Antibody Fv design against the YjbR protein from Chitinophaga

The binder covers a mixed surface of YjbR, running from the N-terminal helix across several strands and their loops to a short aromatic stretch farther along the chain. The target sequence may be just one domain of the protein.

Target: MNLDAYTYLQQVRAIALALPGVTEAPCHGTPGFWVHKKLLGRIKEDGETLAIRTQEREKWMEAAPDIFFITDHYQNYPMMLIHLAKVDQKDLAGLFLAAWKERAPKKLQQAYEEPAKKQKKS

Starting antibody: VH: DVQLVESGGGLVQPGGSRKLSCSASGFSIRSSSLHWVRQAPEKGLEWVAYIFPADLYIYYADTVKGRFTISRDDPKNTLFLQMTSLRSEDTAMYYCVRLHVTLSDEVSIFWGQGTTLTVSS VL: DIVMTQATSSVPVTPGESVSISCRSSKSLLDHEGDNDLYWFLQRPGQSPQLLIYRASNRASGVPDRFSGSGSGTAFTLTISRLEAEDVGVYYCMQDYDAPWTFGAGTKLELK

Folding the sequences together gives this model.
């Protein structure tokens, strides 16, 4: 029994759907997370592995190769695989934020940034 | 060993109902992507429905939407296809199909033996 | 729906020869991860379909190396070198790029 697939989906939802303009829709029959029709990531068919768009996979794979990896067919594609059972939630949030910053329209990015700057005056 | 055994077919009148079962062994259906695919006599293969782990994504072919319901019973490791408002064009061999993808992106697609549904007056 | 076309419905064959089977899709099958979402199945007489090739060119576990797949985008080929008698049956291509899965009409290989 794989009780954890439901938990992983809910963990990814909590992080990805908190970003402005992000929606959940299938990507090849699996849970996909999109901004303006651009894929940020999807849960693989096993329900336990996330494929995520990143330009910095070498950094992540060097730091924790037992969590962050690729397979041969991703060698020339800007994606990285993540073992959801092992990933730190802050790292997952950072990865989704970076993917979102790459793919999201600038208008959405400005709305995200401006509220955080105003908090410092209190 | 992976096994999928379909049952519940047979002869049904047009407008009737039938529930197909697929008994699985050698893996847990809870964590699997499972499909129903049908093959009419002397016709090709037609995908019918699938269910993703956690039941979040359930999809139906347009030809069966509103009439068929895919479901599963995780304790019994059994997949179901509830069919209503049956038509003659639903006559086919129905297969239960498992899609499995490893971490190295090796794909396995395993088909059961099938069960025949005949919709005829 | 993506239409999968296998133009040839039947091919008479002799053991030992090489044969190629074509499949075309109405839309490019190159997905968001750089894979061509094209699959080949063999259905032997009286049996369920069996996966031969996944994602255009990858041989499924246990499939002999005389089976190979090639092609990309909208045009794909399955090649069987040194065909054996057990290779007769109906060959189907399929896509899982979009729901629903769609299949070609099949190409039957049968002994002369």
């Amino acid at each position: 029994m794989n009780l954890d697939a439901y938990t992983y989906l809910q963990q990814v939802r909590a992080i990805a759907l908190a970003l402005p303009g992000v929606t959940e829709a299938p990507c090849h029959g699996t849970p996909g997370f999109w901004v303006h029709k651009k894929l940020l990531g999807r849960i693989k068919e096993d329900g336990e592995t996330l494929a995520i768009r990143t330009q910095e996979r070498e950094k992540w794979m060097e730091a924790a190769p037992d969590i962050f990896f690729i397979t041969d067919h991703y060698q020339n594609y800007p994606m990285m695989l993540i073992h959801l059972a092992k990933v730190d939630q802050k790292d997952l949030a950072g990865l989704f934020l970076a993917a979102w910053k790459e793919r999201a329209p600038k208008k959405l990015q400005q709305a995200y940034e401006e509220p955080a700057k105003k908090q410092k005056k209190s | 060993d992976v096994q999928l055994v379909e049952s519940g077919g047979g002869l049904v009148q047009p407008g009737g109902s039938r529930k197909l079962s697929c008994s699985a062994s050698g893996f847990s259906i809870r964590s699997s992507s499972l499909h129903w695919v049908r093959q009419a006599p002397e016709k090709g293969l037609e995908w019918v429905a699938y269910i993703f782990p956690a039941d979040l994504y359930i999809y139906y072919a347009d030809t069966v939407k509103g009439r068929f319901t895919i479901s599963r019973d995780d304790p019994k490791n059994t997949l179901f296809l509830q069919m209503t408002s049956l038509r003659s064009e639903d006559t086919a061999m129905y297969y239960c199909v498992r899609l499995h993808v490893t971490l190295s992106d090796e794909v396995s697609i395993f088909w059961g033996q099938g069960t025949t549904l005949t919709v005829s007056s | 729906d993506i239409v999968m076309t296998q133009a040839t419905s039947s091919v008479p064959v002799t053991p030992g020869e090489s044969v190629s089977i074509s499949c075309r899709s109405s839309k490019s099958l190159l997905d968001h991860e750089g894979d061509n979402d094209l699959y080949w199945f063999l259905q032997r007489p009286g049996q369920s379909p069996q996966l031969l090739i996944y994602r255009a060119s990858n041989r499924a576990s246990g499939v002999p190396d005389r089976f190979s797949g090639s092609g990309s985008g909208t045009a794909f080929t399955l090649t069987i070198s040194r065909l054996e008698a057990e290779d007769v049956g109906v060959y189907y291509c399929m896509q899982d790029y979009d729901a629903p899965w769609t299949f070609g009409a099949g190409t039957k290989l049968e002994l002369k």

All structures and binding effects here are computed, and none is measured. Residues are numbered sequentially along each chain, without an antibody numbering scheme. Binder residues are marked heavy-chain or light-chain.

At the start, heavy-chain CDR-H2 lies over target Tyr6, Leu9, Arg13 and the stretch from Glu24 to Pro31, while CDR-H3 reaches Lys44, Glu45, Thr49 and Thr71. Light-chain CDR-L1 spans target His28, His73, Tyr74 and Tyr77. Each trial is compared with the baseline, the best design up to that point.

Trial 1. Following heavy-chain Ser31Asn, predicted affinity is maintained relative to the baseline. The CDR-H1 serine only grazes target Asn2, Glu45 and Asp46, and asparagine finds no stable partner. Exchanging one small polar group for another at so loose a contact appears to matter little, and the baseline stands.

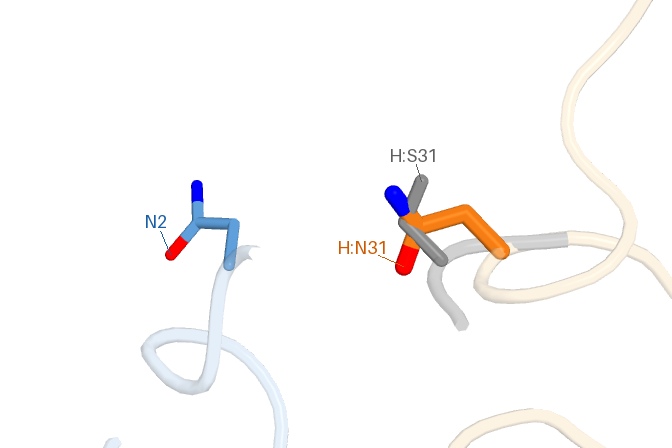
Heavy-chain Ser31Asn is shown with target Asn2, with the old side chain in gray, the new one in orange and the target in blue. Only one of the repeated predictions is pictured each time, with dashes for its possible hydrogen bonds; the text counts only contacts that most of the models share.

Trial 2. Modelled binding after light-chain Gly34Tyr is essentially unchanged. The CDR-L1 glycine hardly reaches target Tyr77, whereas the new ring rests against it, and heavy-chain Leu56 also picks up target Tyr6. There is room for an aromatic side chain here, but filling it brings no evident benefit, so glycine stays.

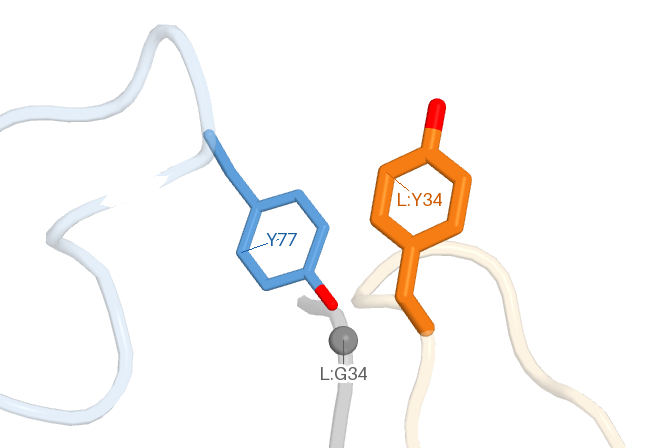
Light-chain Gly34Tyr is shown with target Tyr77.

Trial 3. Together, heavy-chain Leu103Ser and light-chain His32Phe leave predicted affinity about where it was. In CDR-H3, the leucine's contacts with target Thr49 and His83 give way to a faint touch on Thr71. In CDR-L1, phenylalanine keeps the contact with target Trp34 and the backbone hydrogen bond to Tyr77, but loses Leu39. Elsewhere, heavy-chain Ser31 and Ser33 gain hydrogen bonds to target Glu48 and the Glu45 backbone, and light-chain Arg55 is no longer near the like charge of target Arg42. Gains and losses may cancel, and neither mutation is kept.

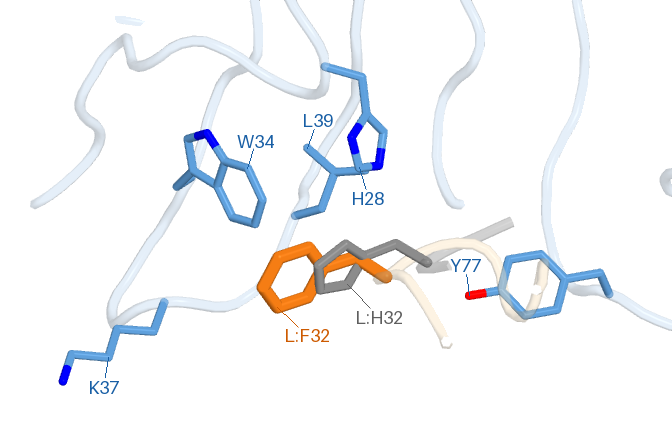
Light-chain His32Phe is shown with target His28, Trp34, Lys37, Leu39 and Tyr77.

Trial 4. With light-chain Asp37Phe, the binder is predicted to outperform the baseline. The CDR-L1 aspartate scarcely meets target His28, while phenylalanine sits against it, and heavy-chain Leu56 gains target Tyr6. A flat, nonpolar ring probably covers the imidazole better than a short carboxylate does. The gain comes even though light-chain Glu33 loses its salt bridge to target Arg42 and its hydrogen bond to Tyr74. Light-chain Phe37 enters the baseline.

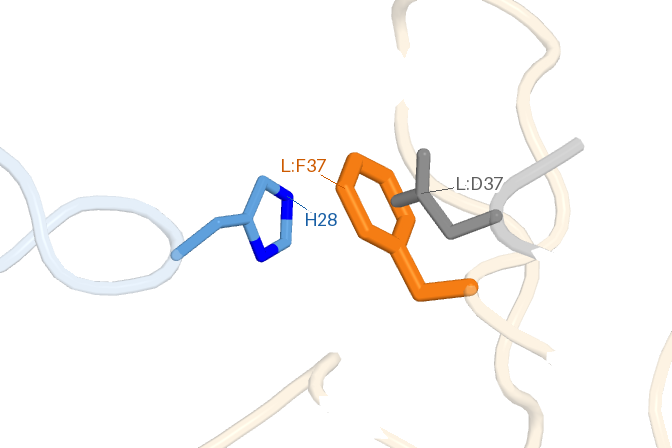
Light-chain Asp37Phe is shown with target His28.

Trial 5. Following light-chain Asp31Val, predicted affinity decreases. In the current baseline this CDR-L1 aspartate hydrogen bonds to target His28. Valine still touches the histidine but has no polar side-chain atom to offer it. The likely lesson is that His28 benefits from a polar partner on this side, as well as from the ring at light-chain position 37. The aspartate is retained.

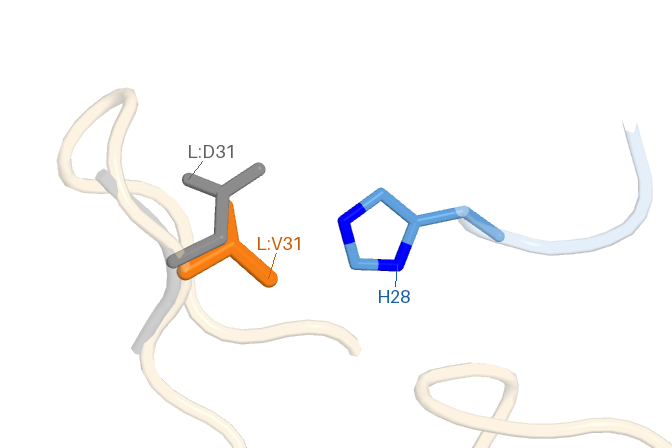
Light-chain Asp31Val is shown with target His28.

Trial 6. Computed binding after light-chain His32Phe, now made alone, is about the same. The histidine has only marginal contact with target Trp34, Leu39 and Tyr77 in this baseline, and phenylalanine settles against Cys27 and Leu39. Those nonpolar neighbours suit a phenyl ring, yet the closer fit yields no clear advantage. The baseline keeps histidine.

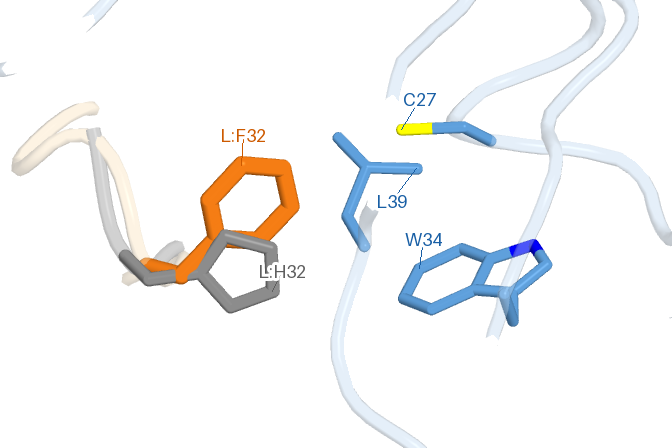
Light-chain His32Phe is shown with target Cys27, Trp34 and Leu39.

Trial 7. Heavy-chain Ala54Val keeps predicted affinity roughly level. The CDR-H2 alanine lies against target Asn2 and Tyr6, while valine meets Ala5, Tyr6 and Leu9 along the N-terminal helix. This nonpolar face accommodates the branched side chain but does not seem to reward the added bulk, and the mutation is dropped.

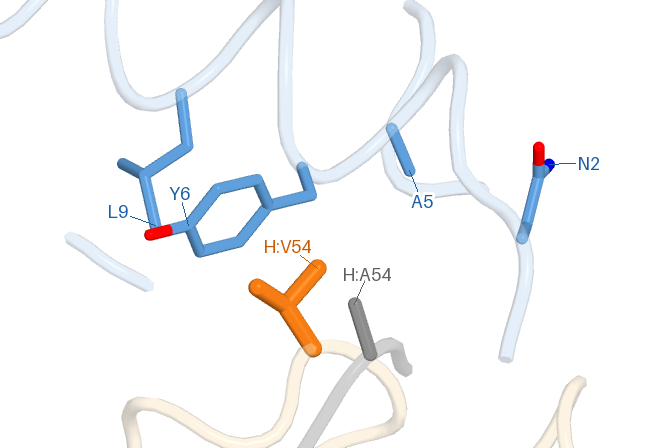
Heavy-chain Ala54Val is shown with target Asn2, Ala5, Tyr6 and Leu9.

Trial 8. With light-chain Glu33Thr, the binder is expected to perform like the baseline. By now the CDR-L1 glutamate holds the target only through a backbone hydrogen bond to Tyr77. Threonine preserves that bond, adds one to target His73, and lies against His73, Tyr74 and Tyr77. The negative charge thus looks dispensable, though the contacts do not explain why the extra interactions bring no gain. The baseline is unchanged.

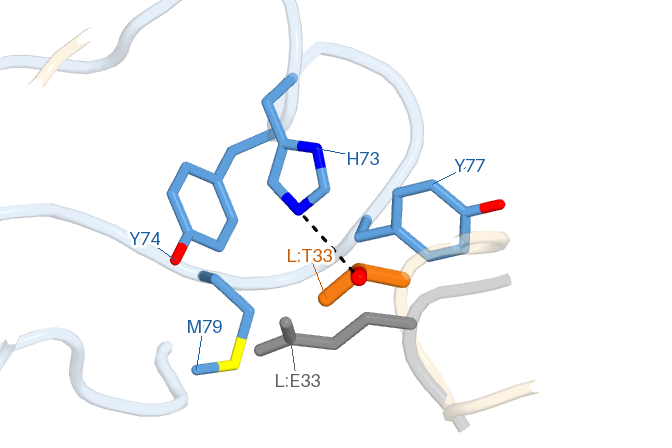
Light-chain Glu33Thr is shown with target His73, Tyr74, Tyr77 and Met79.

Trial 9. Following heavy-chain Arg30Ile, predicted affinity holds steady. The CDR-H1 arginine only brushes target Asn2, and isoleucine makes firmer contact with it. Neither the charge nor a snugger nonpolar fit seems decisive near the target's N-terminus, so arginine remains.

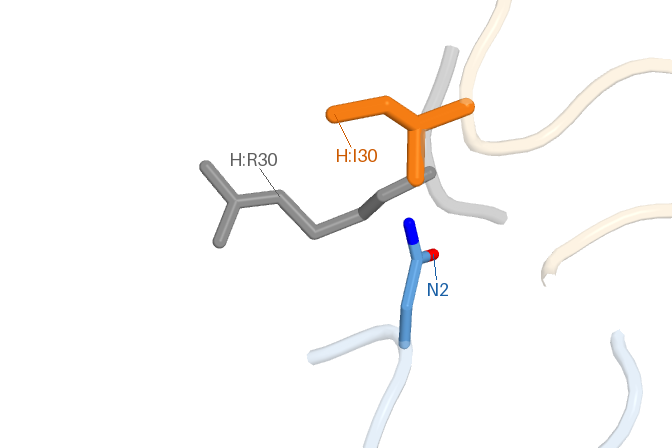
Heavy-chain Arg30Ile is shown with target Asn2.

Trial 10. Modelled binding after heavy-chain Leu56Ser and light-chain Glu33Met is improved. In CDR-H2, the leucine's contacts with target Tyr6 and Leu9 shrink to slight ones with Leu9 and Arg13. In CDR-L1, methionine keeps the backbone hydrogen bond to target Tyr77 and lays its side chain against Tyr74 and Tyr77. Heavy-chain Asp74, in the framework, also gains a hydrogen bond to the backbone of target Asn2. A flexible thioether suits aromatic neighbours, but threonine reached the same tyrosines without benefit, and neither mutation is tested alone. The credit belongs to the pair, and both join the baseline.

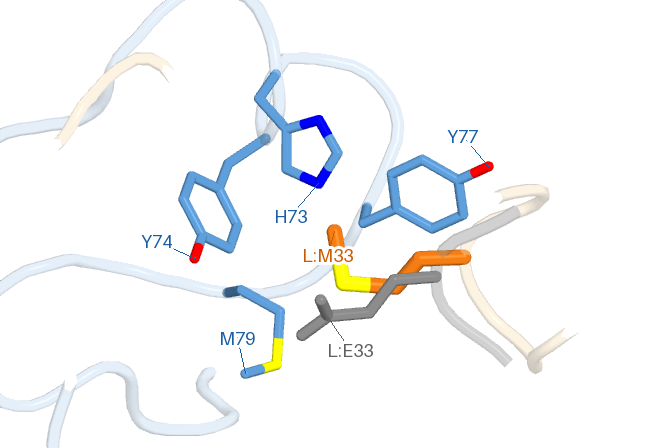
Light-chain Glu33Met is shown with target His73, Tyr74, Tyr77 and Met79.

Trial 11. Light-chain Asp35His lowers predicted affinity sharply. The CDR-L1 aspartate hydrogen bonds to target His73, whereas histidine merely rests against it. A new contact between heavy-chain Leu103 and target Lys44 does not make up the difference. As at target His28, a carboxylate appears to be a good partner for the imidazole, and losing its bond and charge probably accounts for the drop. The aspartate stays.

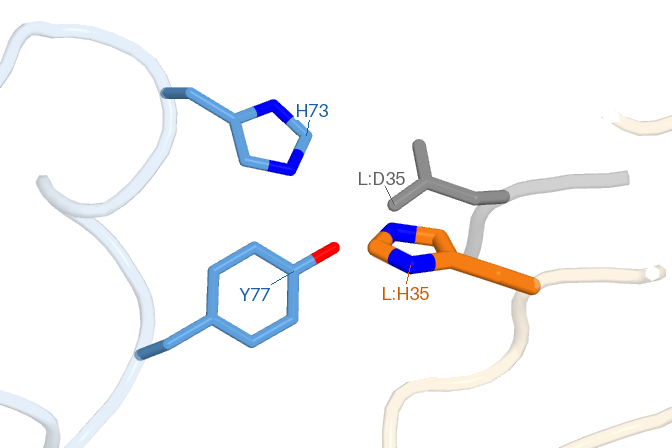
Light-chain Asp35His is shown with target His73 and Tyr77.

Trial 12. With heavy-chain Arg30His, the binder is predicted to match the baseline. The arginine now touches target Asn2 and makes a backbone hydrogen bond with it, while histidine only skims Asp4. The bond from heavy-chain Asp74 to the Asn2 backbone also disappears. Together with the isoleucine result, this suggests that the hold on Asn2 contributes little. The mutation is not adopted.

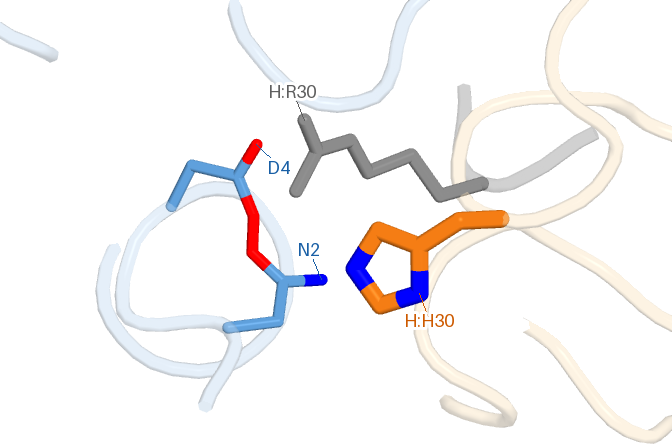
Heavy-chain Arg30His is shown with target Asn2 and Asp4.

Trial 13. Following heavy-chain Leu103Asp, predicted affinity falls. The leucine sits against target Thr49 and Phe69 and makes a backbone hydrogen bond to Thr71. Aspartate keeps only a faint contact with Thr71, although heavy-chain Asp105 gains a hydrogen bond there. Serine was tolerated in trial 3, with a second mutation and on an earlier baseline, so lost bulk may not be the whole cause. A negative charge plausibly fits poorly beside this partly nonpolar patch and nearby target Asp46. Leucine is kept.

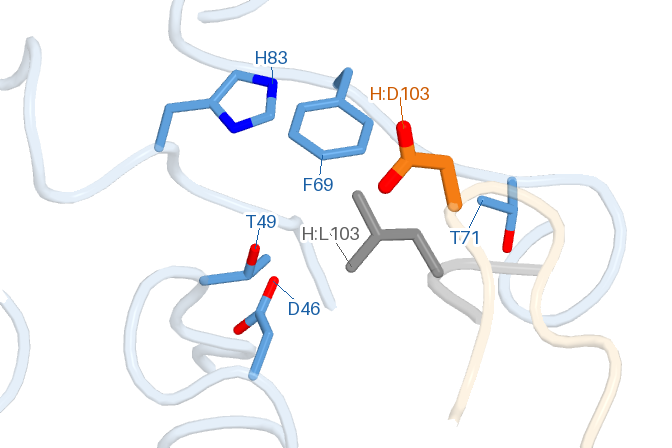
Heavy-chain Leu103Asp is shown with target Asp46, Thr49, Phe69, Thr71 and His83.

Trial 14. Computed binding after heavy-chain Ala54Gly is stronger. Alanine lies against target Ala5 and Tyr6, while glycine only grazes Met1, Asn2, Ala5 and Tyr6, and heavy-chain Tyr57 loses its hydrogen bond to target Glu24. The contacts do not explain the gain. Since valine was neutral, simple crowding is unlikely, but glycine may let CDR-H2 adopt a more favorable backbone shape. It is carried into the baseline.

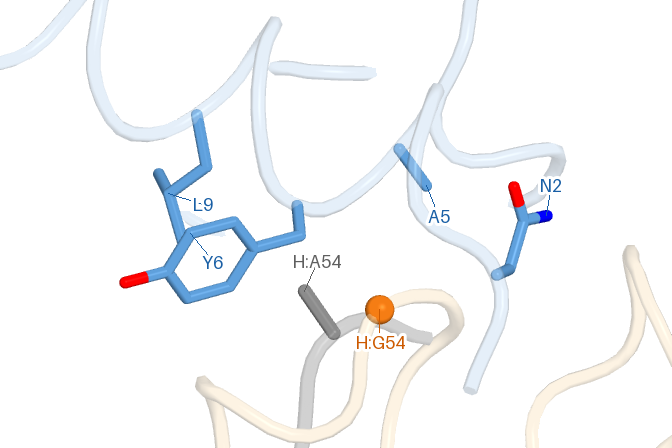
Heavy-chain Ala54Gly is shown with target Asn2, Ala5, Tyr6 and Leu9.

Trial 15. Together, heavy-chain Thr102Val and Leu103Ile lower predicted affinity by a wide margin. Valine loses the threonine's slight contact with target Lys44. Isoleucine keeps target Phe69 but gives up Thr49 and the backbone hydrogen bond to Thr71, while heavy-chain Tyr57 regains its bond to target Glu24. Both changes look conservative, yet removing a hydroxyl and moving a branch closer to the backbone may reshape CDR-H3. Neither can be blamed alone, and both are discarded.

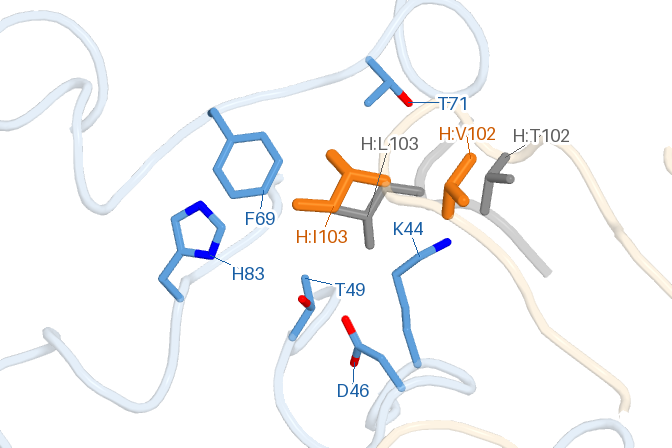
Heavy-chain Thr102Val and Leu103Ile are shown with target Lys44, Asp46, Thr49, Phe69, Thr71 and His83.

The best design overall comes from trial 14 and carries light-chain Glu33Met and Asp37Phe with heavy-chain Ala54Gly and Leu56Ser. It is predicted to bind far better than the starting antibody, and its interface is modelled with confidence.

Final antibody: VH: DVQLVESGGGLVQPGGSRKLSCSASGFSIRSSSLHWVRQAPEKGLEWVAYIFPGDSYIYYADTVKGRFTISRDDPKNTLFLQMTSLRSEDTAMYYCVRLHVTLSDEVSIFWGQGTTLTVSS VL: DIVMTQATSSVPVTPGESVSISCRSSKSLLDHMGDNFLYWFLQRPGQSPQLLIYRASNRASGVPDRFSGSGSGTAFTLTISRLEAEDVGVYYCMQDYDAPWTFGAGTKLELK

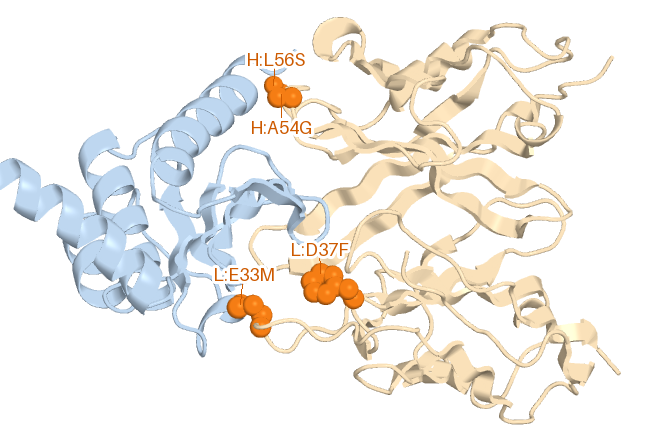
The whole final complex is shown with the target in pale blue, the binder in pale orange and the side chains that differ from the start as orange spheres.

The predictions favor a binder that gives target His28 and His73 each a carboxylate, from light-chain Asp31 and Asp35 respectively, and covers His28 with an aromatic ring at light-chain position 37. They also favor keeping heavy-chain Thr102 and Leu103, with the leucine against target Thr49 and Phe69 and its backbone bonded to Thr71. Beside the target's N-terminal helix, they prefer glycine at heavy-chain position 54. Serine at heavy-chain 56 and methionine at light-chain 33, the latter against target Tyr74 and Tyr77, are supported as a pair.

The final model also places heavy-chain Tyr50, Phe52, Tyr57 and Tyr59 over the target stretch from Glu24 to Pro31, and heavy-chain Asp105 in a salt bridge with target Lys44, though no trial varies these residues. Heavy-chain positions 30 and 31 and light-chain positions 32 and 34 tolerate the substitutions tried, without predicted gain. The changes the predictions disfavor are trading either histidine-binding aspartate for a side chain that only touches its partner, placing an acid at heavy-chain 103, and combining valine and isoleucine at heavy-chain 102 and 103.